The site on the S4 domain-containing protein YaaA poses a problem of mixed chemistry. Leucines and aromatic rings share the surface with acidic side chains, lysines and exposed stretches of backbone. A binder has to cover the oily parts while offering a partner to any polar group it cuts off from water.

Target sequence: MVQKIKIDTEYITLGQFLKLAELIDSGGMAKWFLSEYEIKVNGQQDQRRGRKLRAGDKISIQNAGSFEIV

Starting nanobody sequence: EVQVVESGGGLVQPGGSLRLSCAASGFSSSLKISRIGWYRQAPGNQHERVAIIINELPLPYPDSVKGRFTISRDNAKNTGYLQMNSLKSEDTAVYYCATRLLDRSGDRYDYWGQGTQVTVSS

This is the structural model for those sequences.
């Protein structure tokens, strides 16, 4: 199953997404998380903290499942 | 009606072990548990996050329990577990389980148990 992550802005960054999805407790943990776990955005690996995510983007994370920006 | 029920609490001596269970029930098989979290509250303190597992990924543990507590889950039983080893008096608290369910549309629903008392005392 895919968890919806609702945003009320044009986009959020991948780092902001990790906190919003509750994969990290603080923004400071984003760099660590991105160094440890493989993330795919729309099927392509992307580990950039600043990657912009917009409605319709799909994120999959090793062992943590799949998410969609809505 | 969705129910989340903790069990396995009790009185234990310092250095002992307990295993808490968190059983979720009362929901359609079309819903899946995506997240199980354990939290604790001692009198006079705020809630402390103890352990979280998102699907198959345990998140880092806080220093207060790292190396002593382990979260796991059994998807076939819709049950999460918290193994607590090397218990200390400061682990005395009410332990709460929270579960997150996802439906087929990806919408989330969070449910809390009523808590189970853990008392570590000689």
């Amino acid at each position: 199953m895919v968890q919806k992550i609702k945003i009320d802005t044009e986009y959020i960054t991948l780092g902001q997404f990790l906190k919003l999805a509750e994969l990290i407790d603080s923004g400071g943990m984003a760099k660590w998380f991105l160094s440890e776990y493989e993330i795919k955005v729309n099927g392509q690996q992307d580990q950039r903290r600043g990657r912009k995510l917009r409605a319709g983007d799909k994120i999959s994370i090793q062992n943590a499942g799949s998410f969609e920006i809505v | 009606e969705v129910q989340v029920v903790e069990s396995g609490g009790g009185l234990v001596q310092p250095g002992g072990s307990l295993r808490l269970s968190c059983a979720a029930s009362g929901f359609s098989s079309s819903l899946k548990i995506s997240r199980i979290g354990w939290y604790r509250q001692a009198p006079g303190n705020q809630h402390e996050r103890v352990a979280i597992i998102i699907n198959e990924l345990p998140l880092p543990y806080p220093d207060s329990v790292k190396g002593r507590f382990t979260i796991s889950r059994d998807n076939a039983k819709n049950t999460g577990y918290l193994q607590m080893n090397s218990l200390k008096s400061e682990d005395t608290a009410v332990y709460y389980c929270a579960t997150r369910l996802l439906d087929r549309s990806g919408d989330r629903y969070d449910y809390w148990g009523q808590g189970t008392q853990v008392t570590v005392s000689s």

All structures and outcomes here are computer predictions, not measurements. Numbering runs sequentially along each chain and follows no antibody scheme. Each variant is made from, and compared with, the working design, meaning the best one so far.

## Tryptophan at 57

With tryptophan in place of Leu57 in the binder's CDR2, predicted affinity decreases sharply. The leucine rests against the target's Tyr37, Asn63 and Ala64, and its backbone hydrogen-bonds to that of Asn63. The variant cannot be placed reliably on the target, so there are no new contacts to read. The indole may simply be too bulky, and leucine stays.

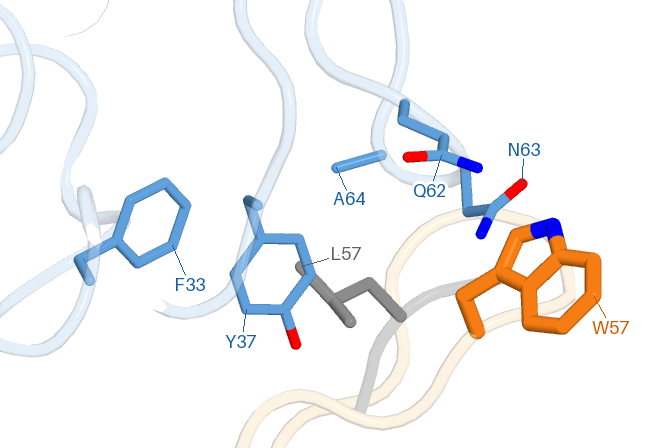
Tryptophan (orange) in place of binder Leu57 (gray), with target Phe33, Tyr37, Gln62, Asn63 and Ala64 in blue. Throughout, dashed lines are the polar contacts of just the one model drawn; the description keeps to bonds found in a majority of the models.

## Valine at 31

Valine in place of Leu31, in CDR1, ranks worse. Either side chain only grazes the target's Met1. Elsewhere, binder Arg35 loses its hydrogen bond to the backbone of target Glu22, while binder Arg49 settles against target Asp25. The effect may be indirect, through a shift in the loop, and the replacement is dropped.

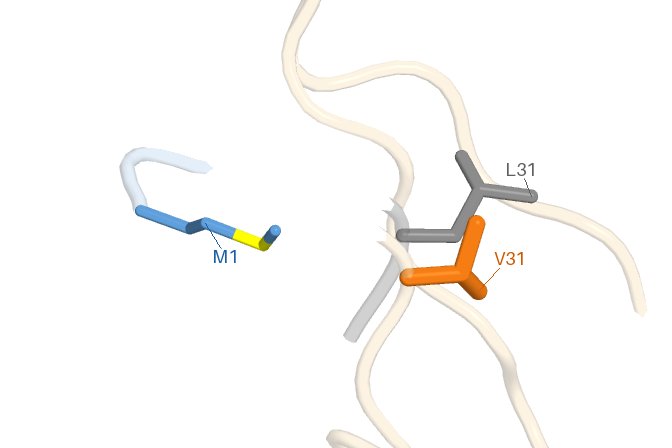
Valine in place of binder Leu31, near target Met1.

## Threonine at 57

A variant with threonine in place of Leu57 ranks far lower. It yields no trustworthy bound structure to compare with leucine's fit against target Tyr37, Asn63 and Ala64. Since a small polar residue fares badly too, excess bulk cannot be the whole story. The position seems to need leucine's particular hydrophobic shape, which the working design retains.

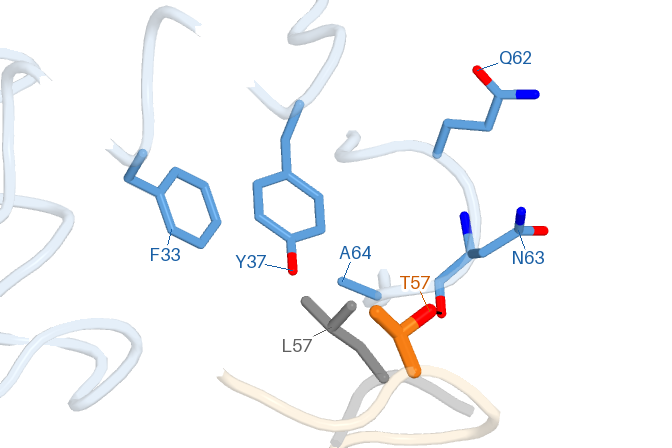
Threonine in place of binder Leu57, with target Phe33, Tyr37, Asn63 and Ala64.

## Methionine at 31, glutamate at 32

This variant has methionine in place of Leu31 and glutamate in place of Lys32, both in CDR1, and it is predicted to bind better. Position 31 still hardly reaches target Met1. Glu32 lies against Met1 as the lysine did, and adds a hydrogen bond to its backbone.

An acid plausibly suits the target's amino terminus better than a positively charged lysine does, but the replacements arrive together and neither can take sole credit. Both enter the working design.

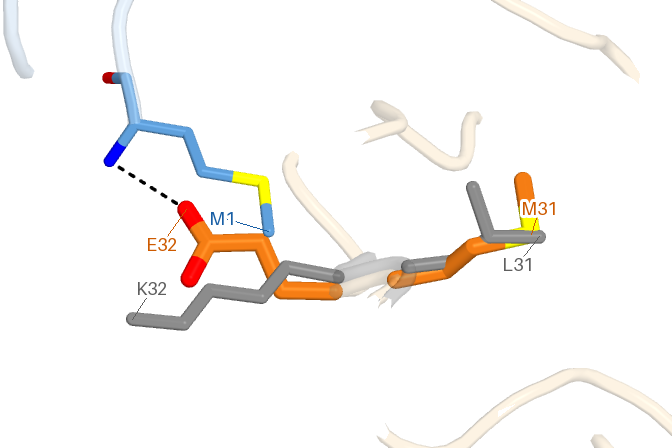
Methionine and glutamate in place of binder Leu31 and Lys32, beside target Met1.

## Glutamine at 31, tyrosine at 57

Glutamine in place of Met31, together with tyrosine in place of Leu57, ranks far worse. Position 31 remains marginal to target Met1. In the working design, Leu57 touches target Phe33, Tyr37, Asn63 and Ala64. Tyrosine trades Asn63 for Trp32 and hydrogen-bonds to the backbone of target Leu23.

Binder Pro60 also picks up target Met29, while binder Glu32 loses its bond to the Met1 backbone. The nanobody may be shifting to accommodate the ring, though the pairing prevents firm blame. Neither replacement is kept.

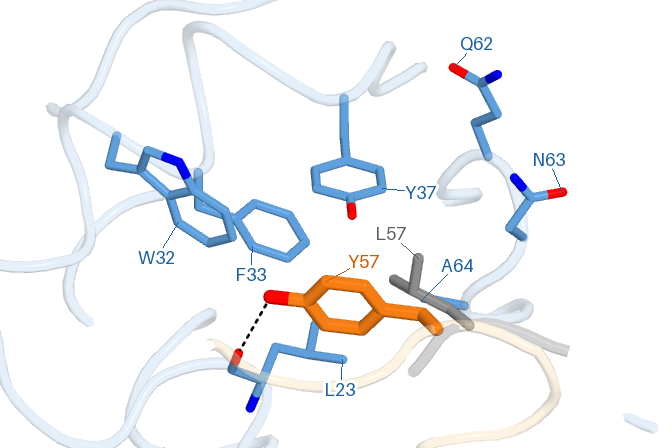
Tyrosine in place of binder Leu57, among target Leu23, Trp32, Phe33, Tyr37, Asn63 and Ala64.

## Lysine at 32, threonine at 103

With lysine in place of Glu32 and threonine in place of CDR3's Asp103, predicted affinity decreases steeply. Lysine keeps contact with target Met1 but gives up the hydrogen bond to its backbone, and position 103 only brushes Met1 either way. Both replacements remove negative charge near the target's amino terminus, which could explain the loss without telling us which matters more. Both acids stay.

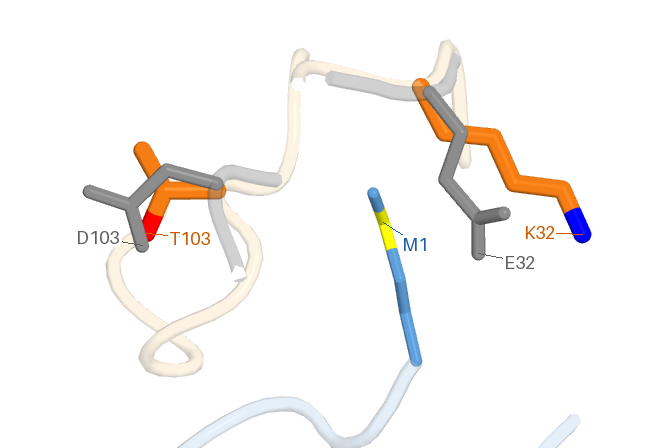
Lysine and threonine in place of binder Glu32 and Asp103, around target Met1.

## Phenylalanine at 57

Phenylalanine in place of Leu57 is predicted to bind far worse. The ring still meets target Tyr37 and Asn63, but loses leucine's contacts with Phe33 and Ala64. Hydrophobicity alone appears insufficient: a flat, rigid ring probably cannot settle where a branched aliphatic chain does. Leucine is retained.

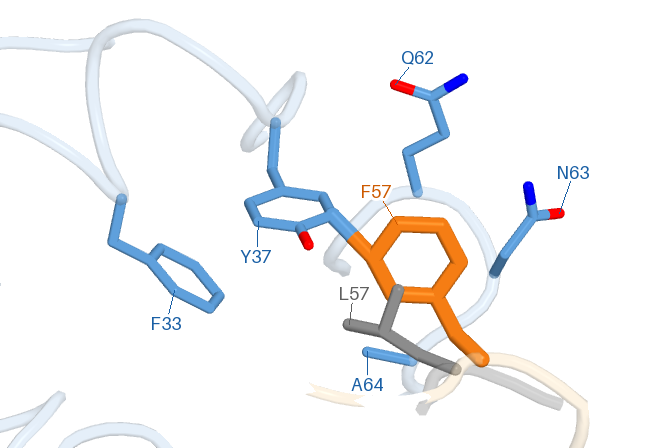
Phenylalanine in place of binder Leu57, with target Phe33, Tyr37, Asn63 and Ala64.

## Glycine at 30

Glycine in place of Ser30, in CDR1, leaves the ranking about the same. Both residues sit at the fringe of the interface, scarcely touching target Met1, so there is little contact to lose. The working design keeps serine.

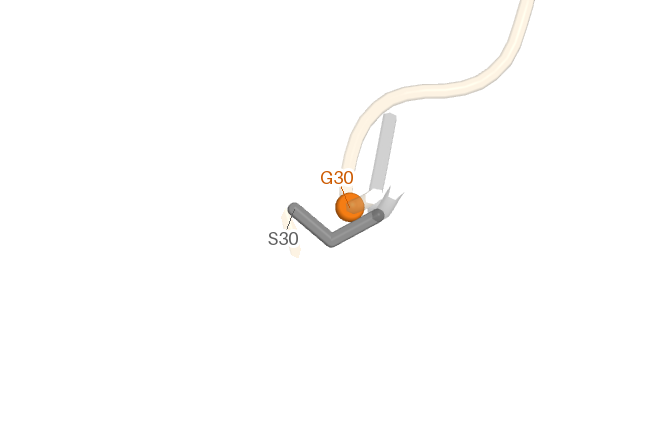
Glycine in place of binder Ser30, with no target residue close enough to be drawn.

## Arginine at 59

Putting arginine in place of Leu59, in CDR2, makes the design rank lower. Leucine simply leans on target Leu23. Arginine reaches across target Glu22, Leu23 and Ile24, hydrogen-bonds to the Glu22 backbone and forms a salt bridge with Asp25, and binder Pro60 gains target Met29.

However, binder Arg35 loses its own bond to the Glu22 backbone, and binder Arg108 loses its salt bridge to that residue. The newcomer may be competing with arginines already serving this acidic patch. Leu59 stays.

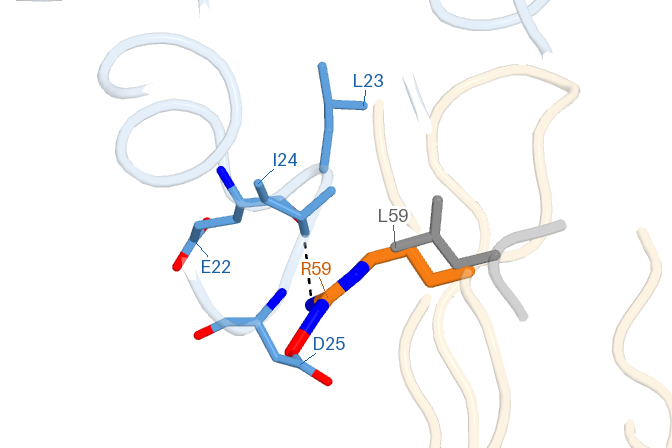
Arginine in place of binder Leu59, alongside target Glu22, Leu23, Ile24 and Asp25.

## Tryptophan at 107

With tryptophan in place of Asp107 in CDR3, predicted affinity increases. Aspartate forms a salt bridge with target Lys4, whereas tryptophan lies against that same lysine. Lysine has a long hydrocarbon stem beneath its charge, and covering it with a ring may be worth more than an ion pair that must compete with water. Trp107 joins the working design.

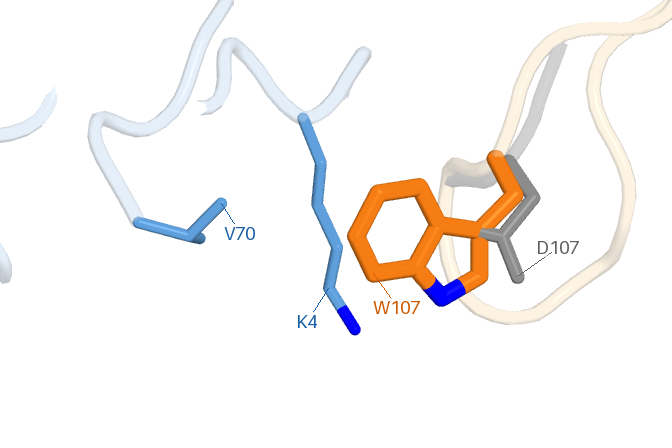
Tryptophan in place of binder Asp107, with target Lys4 and Val70.

## Tyrosine at 35

Tyrosine in place of Arg35, in CDR1, ranks worse. Arginine donates a hydrogen bond to the backbone of target Glu22, which tyrosine hardly reaches. A new bond between binder Arg100 and target Gln3 apparently does not make up for that, and Arg35 is kept.

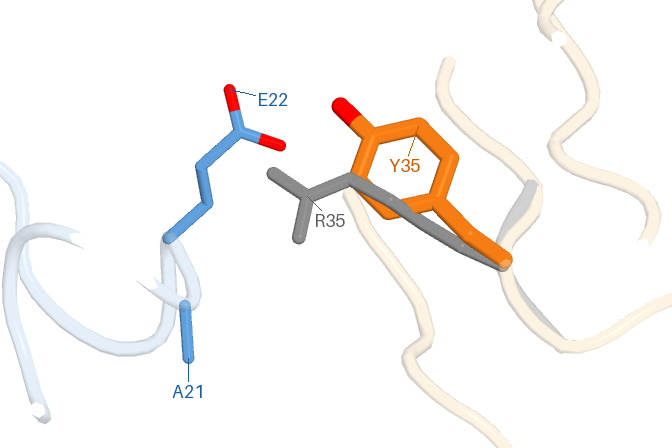
Tyrosine in place of binder Arg35, near target Ala21 and Glu22.

## Aspartate at 105

Aspartate in place of Ser105, in CDR3, leaves predicted affinity essentially unchanged. This position hydrogen-bonds to target Lys4 through its own backbone, and aspartate does so just as serine does. The added charge brings no evident benefit and is not adopted.

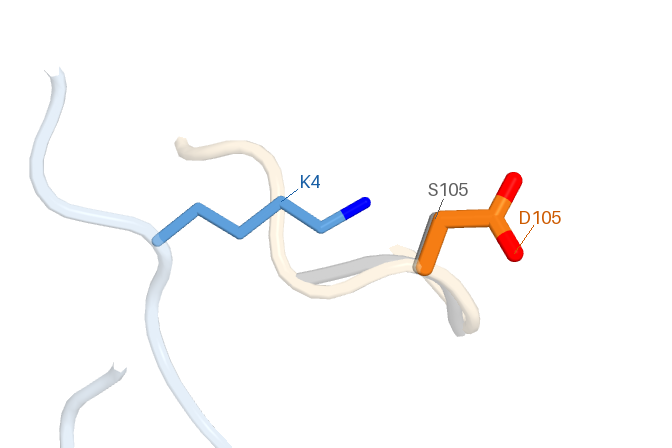
Aspartate in place of binder Ser105, beside target Lys4.

## Tyrosine at 54

The variant with tyrosine in place of Ile54, in CDR2, ranks higher. Isoleucine touches target Leu23 and Ala64. Tyrosine keeps those, extends to Ala21, Glu22 and Phe67, and hydrogen-bonds to target Gln3 and the Ala21 backbone. A ring with a polar tip seems well matched to this partly oily, partly polar spot.

Its neighbors adjust as well. Binder Asn55 moves its hydrogen bond from the backbone of target Ala64 to that of Asn63, binder Arg100 bonds to the Ala21 backbone, and binder Arg49 closes against target Asp25. Binder Arg108 loses its salt bridge with Glu22. Tyr54 is carried forward.

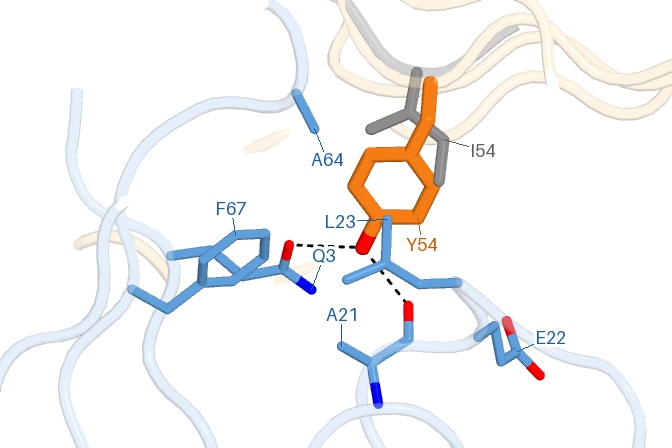
Tyrosine in place of binder Ile54, among target Gln3, Ala21, Glu22, Leu23, Ala64 and Phe67.

## Phenylalanine at 54

Phenylalanine in place of Tyr54 is predicted to bind worse. The ring still covers target Glu22, Leu23, Ala64 and Phe67, but the bond to Gln3 and all contact with Ala21 are gone. Elsewhere, binder Glu32 regains its bond to target Met1 and binder Arg108 its salt bridge to Glu22, while binder Asn55 and Arg108 let go of the target backbone at Asn63 and Leu20, respectively.

Only the hydroxyl differs, so its hydrogen bonds probably supply part of tyrosine's advantage. Tyr54 stays.

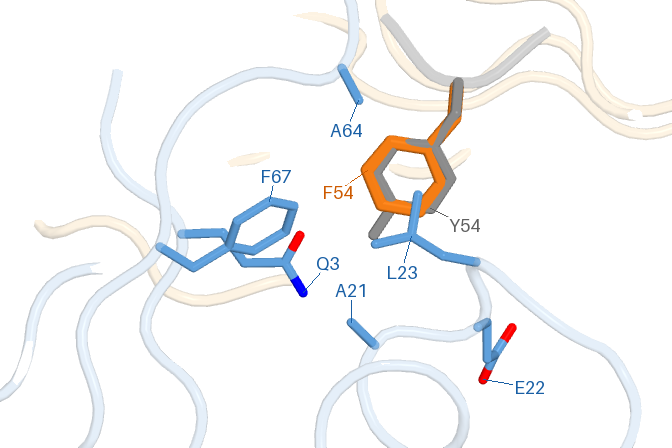
Phenylalanine in place of binder Tyr54, with target Gln3, Ala21, Glu22, Leu23, Ala64 and Phe67.

## Serine at 103

Serine in place of Asp103 ranks about level with the working design, and is not kept. Neither residue does more than skim target Met1. This hints that the earlier loss with binder Lys32 and Thr103 owes more to the lysine, although serine is not threonine and the surrounding design has since changed.

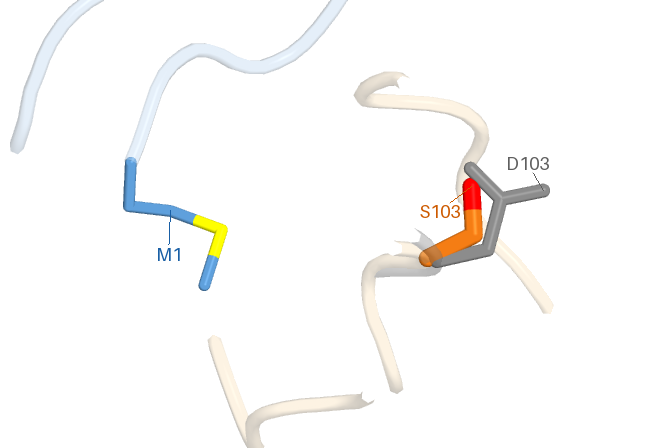
Serine in place of binder Asp103, near target Met1.

## Phenylalanine at 106

With phenylalanine in place of Gly106 in CDR3, the design ranks far lower. The backbone-to-backbone hydrogen bond with target Lys4 survives, the ring adds contact with target Val2 and Gln3, and binder Arg108 also meets Gln3. These contacts do not explain the drop. Glycine may permit a loop shape that a bulky residue strains, and it remains in the working design.

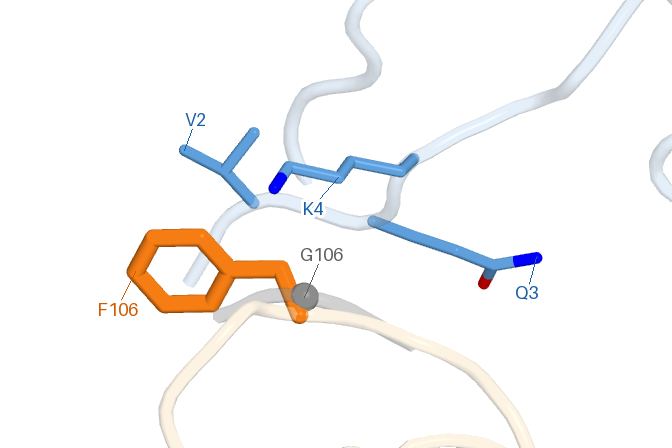
Phenylalanine in place of binder Gly106, next to target Val2, Gln3 and Lys4.

## Glutamate at 105

Glutamate in place of Ser105 makes no appreciable difference to predicted affinity. The backbone bond to target Lys4 persists, as it does with aspartate. Binder Arg108 recovers its salt bridge with target Glu22, and binder Asn55 loses its bond to the backbone of target Asn63. The side chain at 105 seems to matter little, and serine stays.

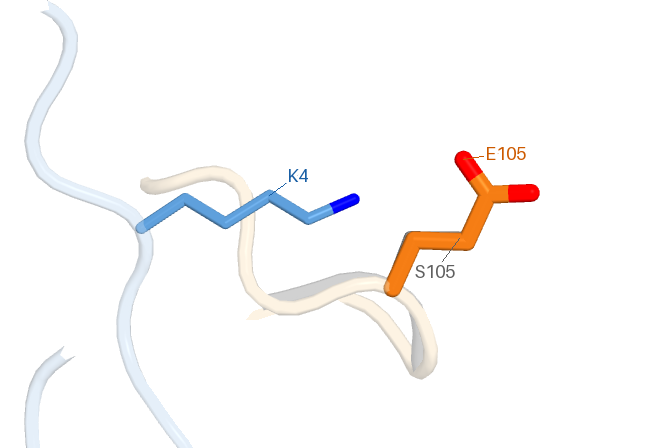
Glutamate in place of binder Ser105, beside target Lys4.

## Tyrosine at 35, alongside Tyr54

Tyrosine in place of Arg35, now in a design carrying Tyr54, again ranks worse. The bond to the backbone of target Glu22 disappears, and Tyr35 finds no lasting partner. Binder Asn55, Arg100 and Arg108 also lose hydrogen bonds to the target backbone. Binder Glu56 gains contact with target Asn63, and Arg108 a salt bridge with Glu22, but these seem not to compensate. Arg35 is retained.

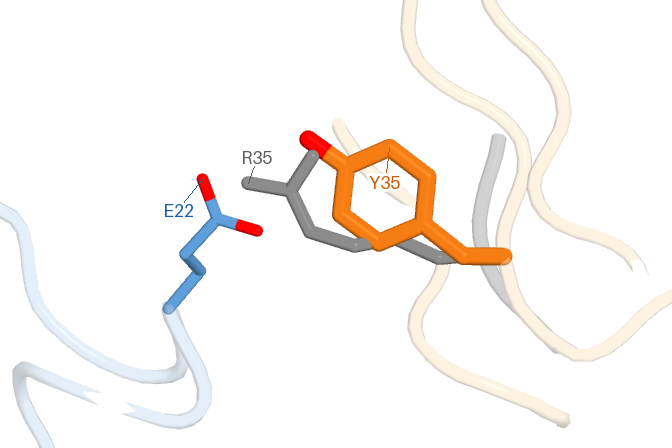
Tyrosine in place of binder Arg35, with target Glu22.

## The resulting design

The best design overall carries Met31, Glu32, Tyr54 and Trp107. It ranks far better than the starting nanobody, and its interface is predicted with confidence.

Final sequence: EVQVVESGGGLVQPGGSLRLSCAASGFSSSMEISRIGWYRQAPGNQHERVAIIYNELPLPYPDSVKGRFTISRDNAKNTGYLQMNSLKSEDTAVYYCATRLLDRSGWRYDYWGQGTQVTVSS

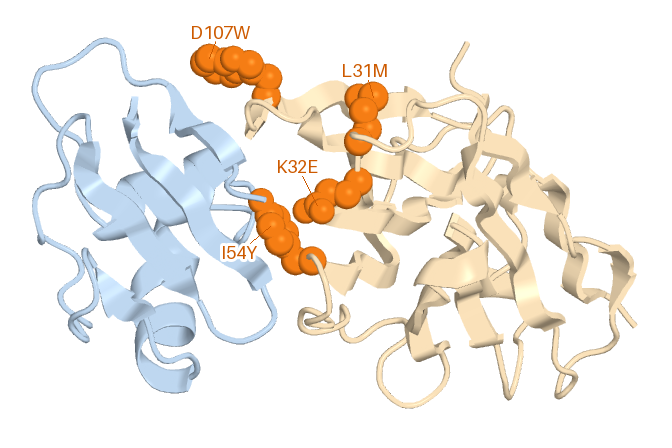
The whole final complex, with the target in pale blue, the binder in pale orange and the side chains that differ from the start as orange spheres.

## What this target wants

In CDR2, the predictions favor tyrosine at 54, with its ring against target Leu23, Ala64 and Phe67 and its hydroxyl available to Gln3 and the Ala21 backbone. They favor leucine at 57, beside target Tyr37 and Asn63, and leucine over arginine at 59.

Around the target's Glu22 and Asp25, the modelled interface uses binder Arg35, Arg100 and the framework residue Arg49, though only Arg35 is tested by replacement. Along the target's first few residues, the predictions favor glycine at binder position 106 and tryptophan at 107, which ends up against target Lys4, Lys6 and Val70. Near target Met1, they favor the binder's Met31 and Glu32 as a pair. Binder positions 30 and 105 tolerate the replacements tried, and 103 accepts serine.

The predictions argue against aromatic rings or threonine at 57, phenylalanine at 54 or 106, tyrosine at 35, valine at 31 and probably lysine at 32. Extra contacts alone are a poor guide: the favored side chains appear to match both the shape and the polarity of the patch they cover.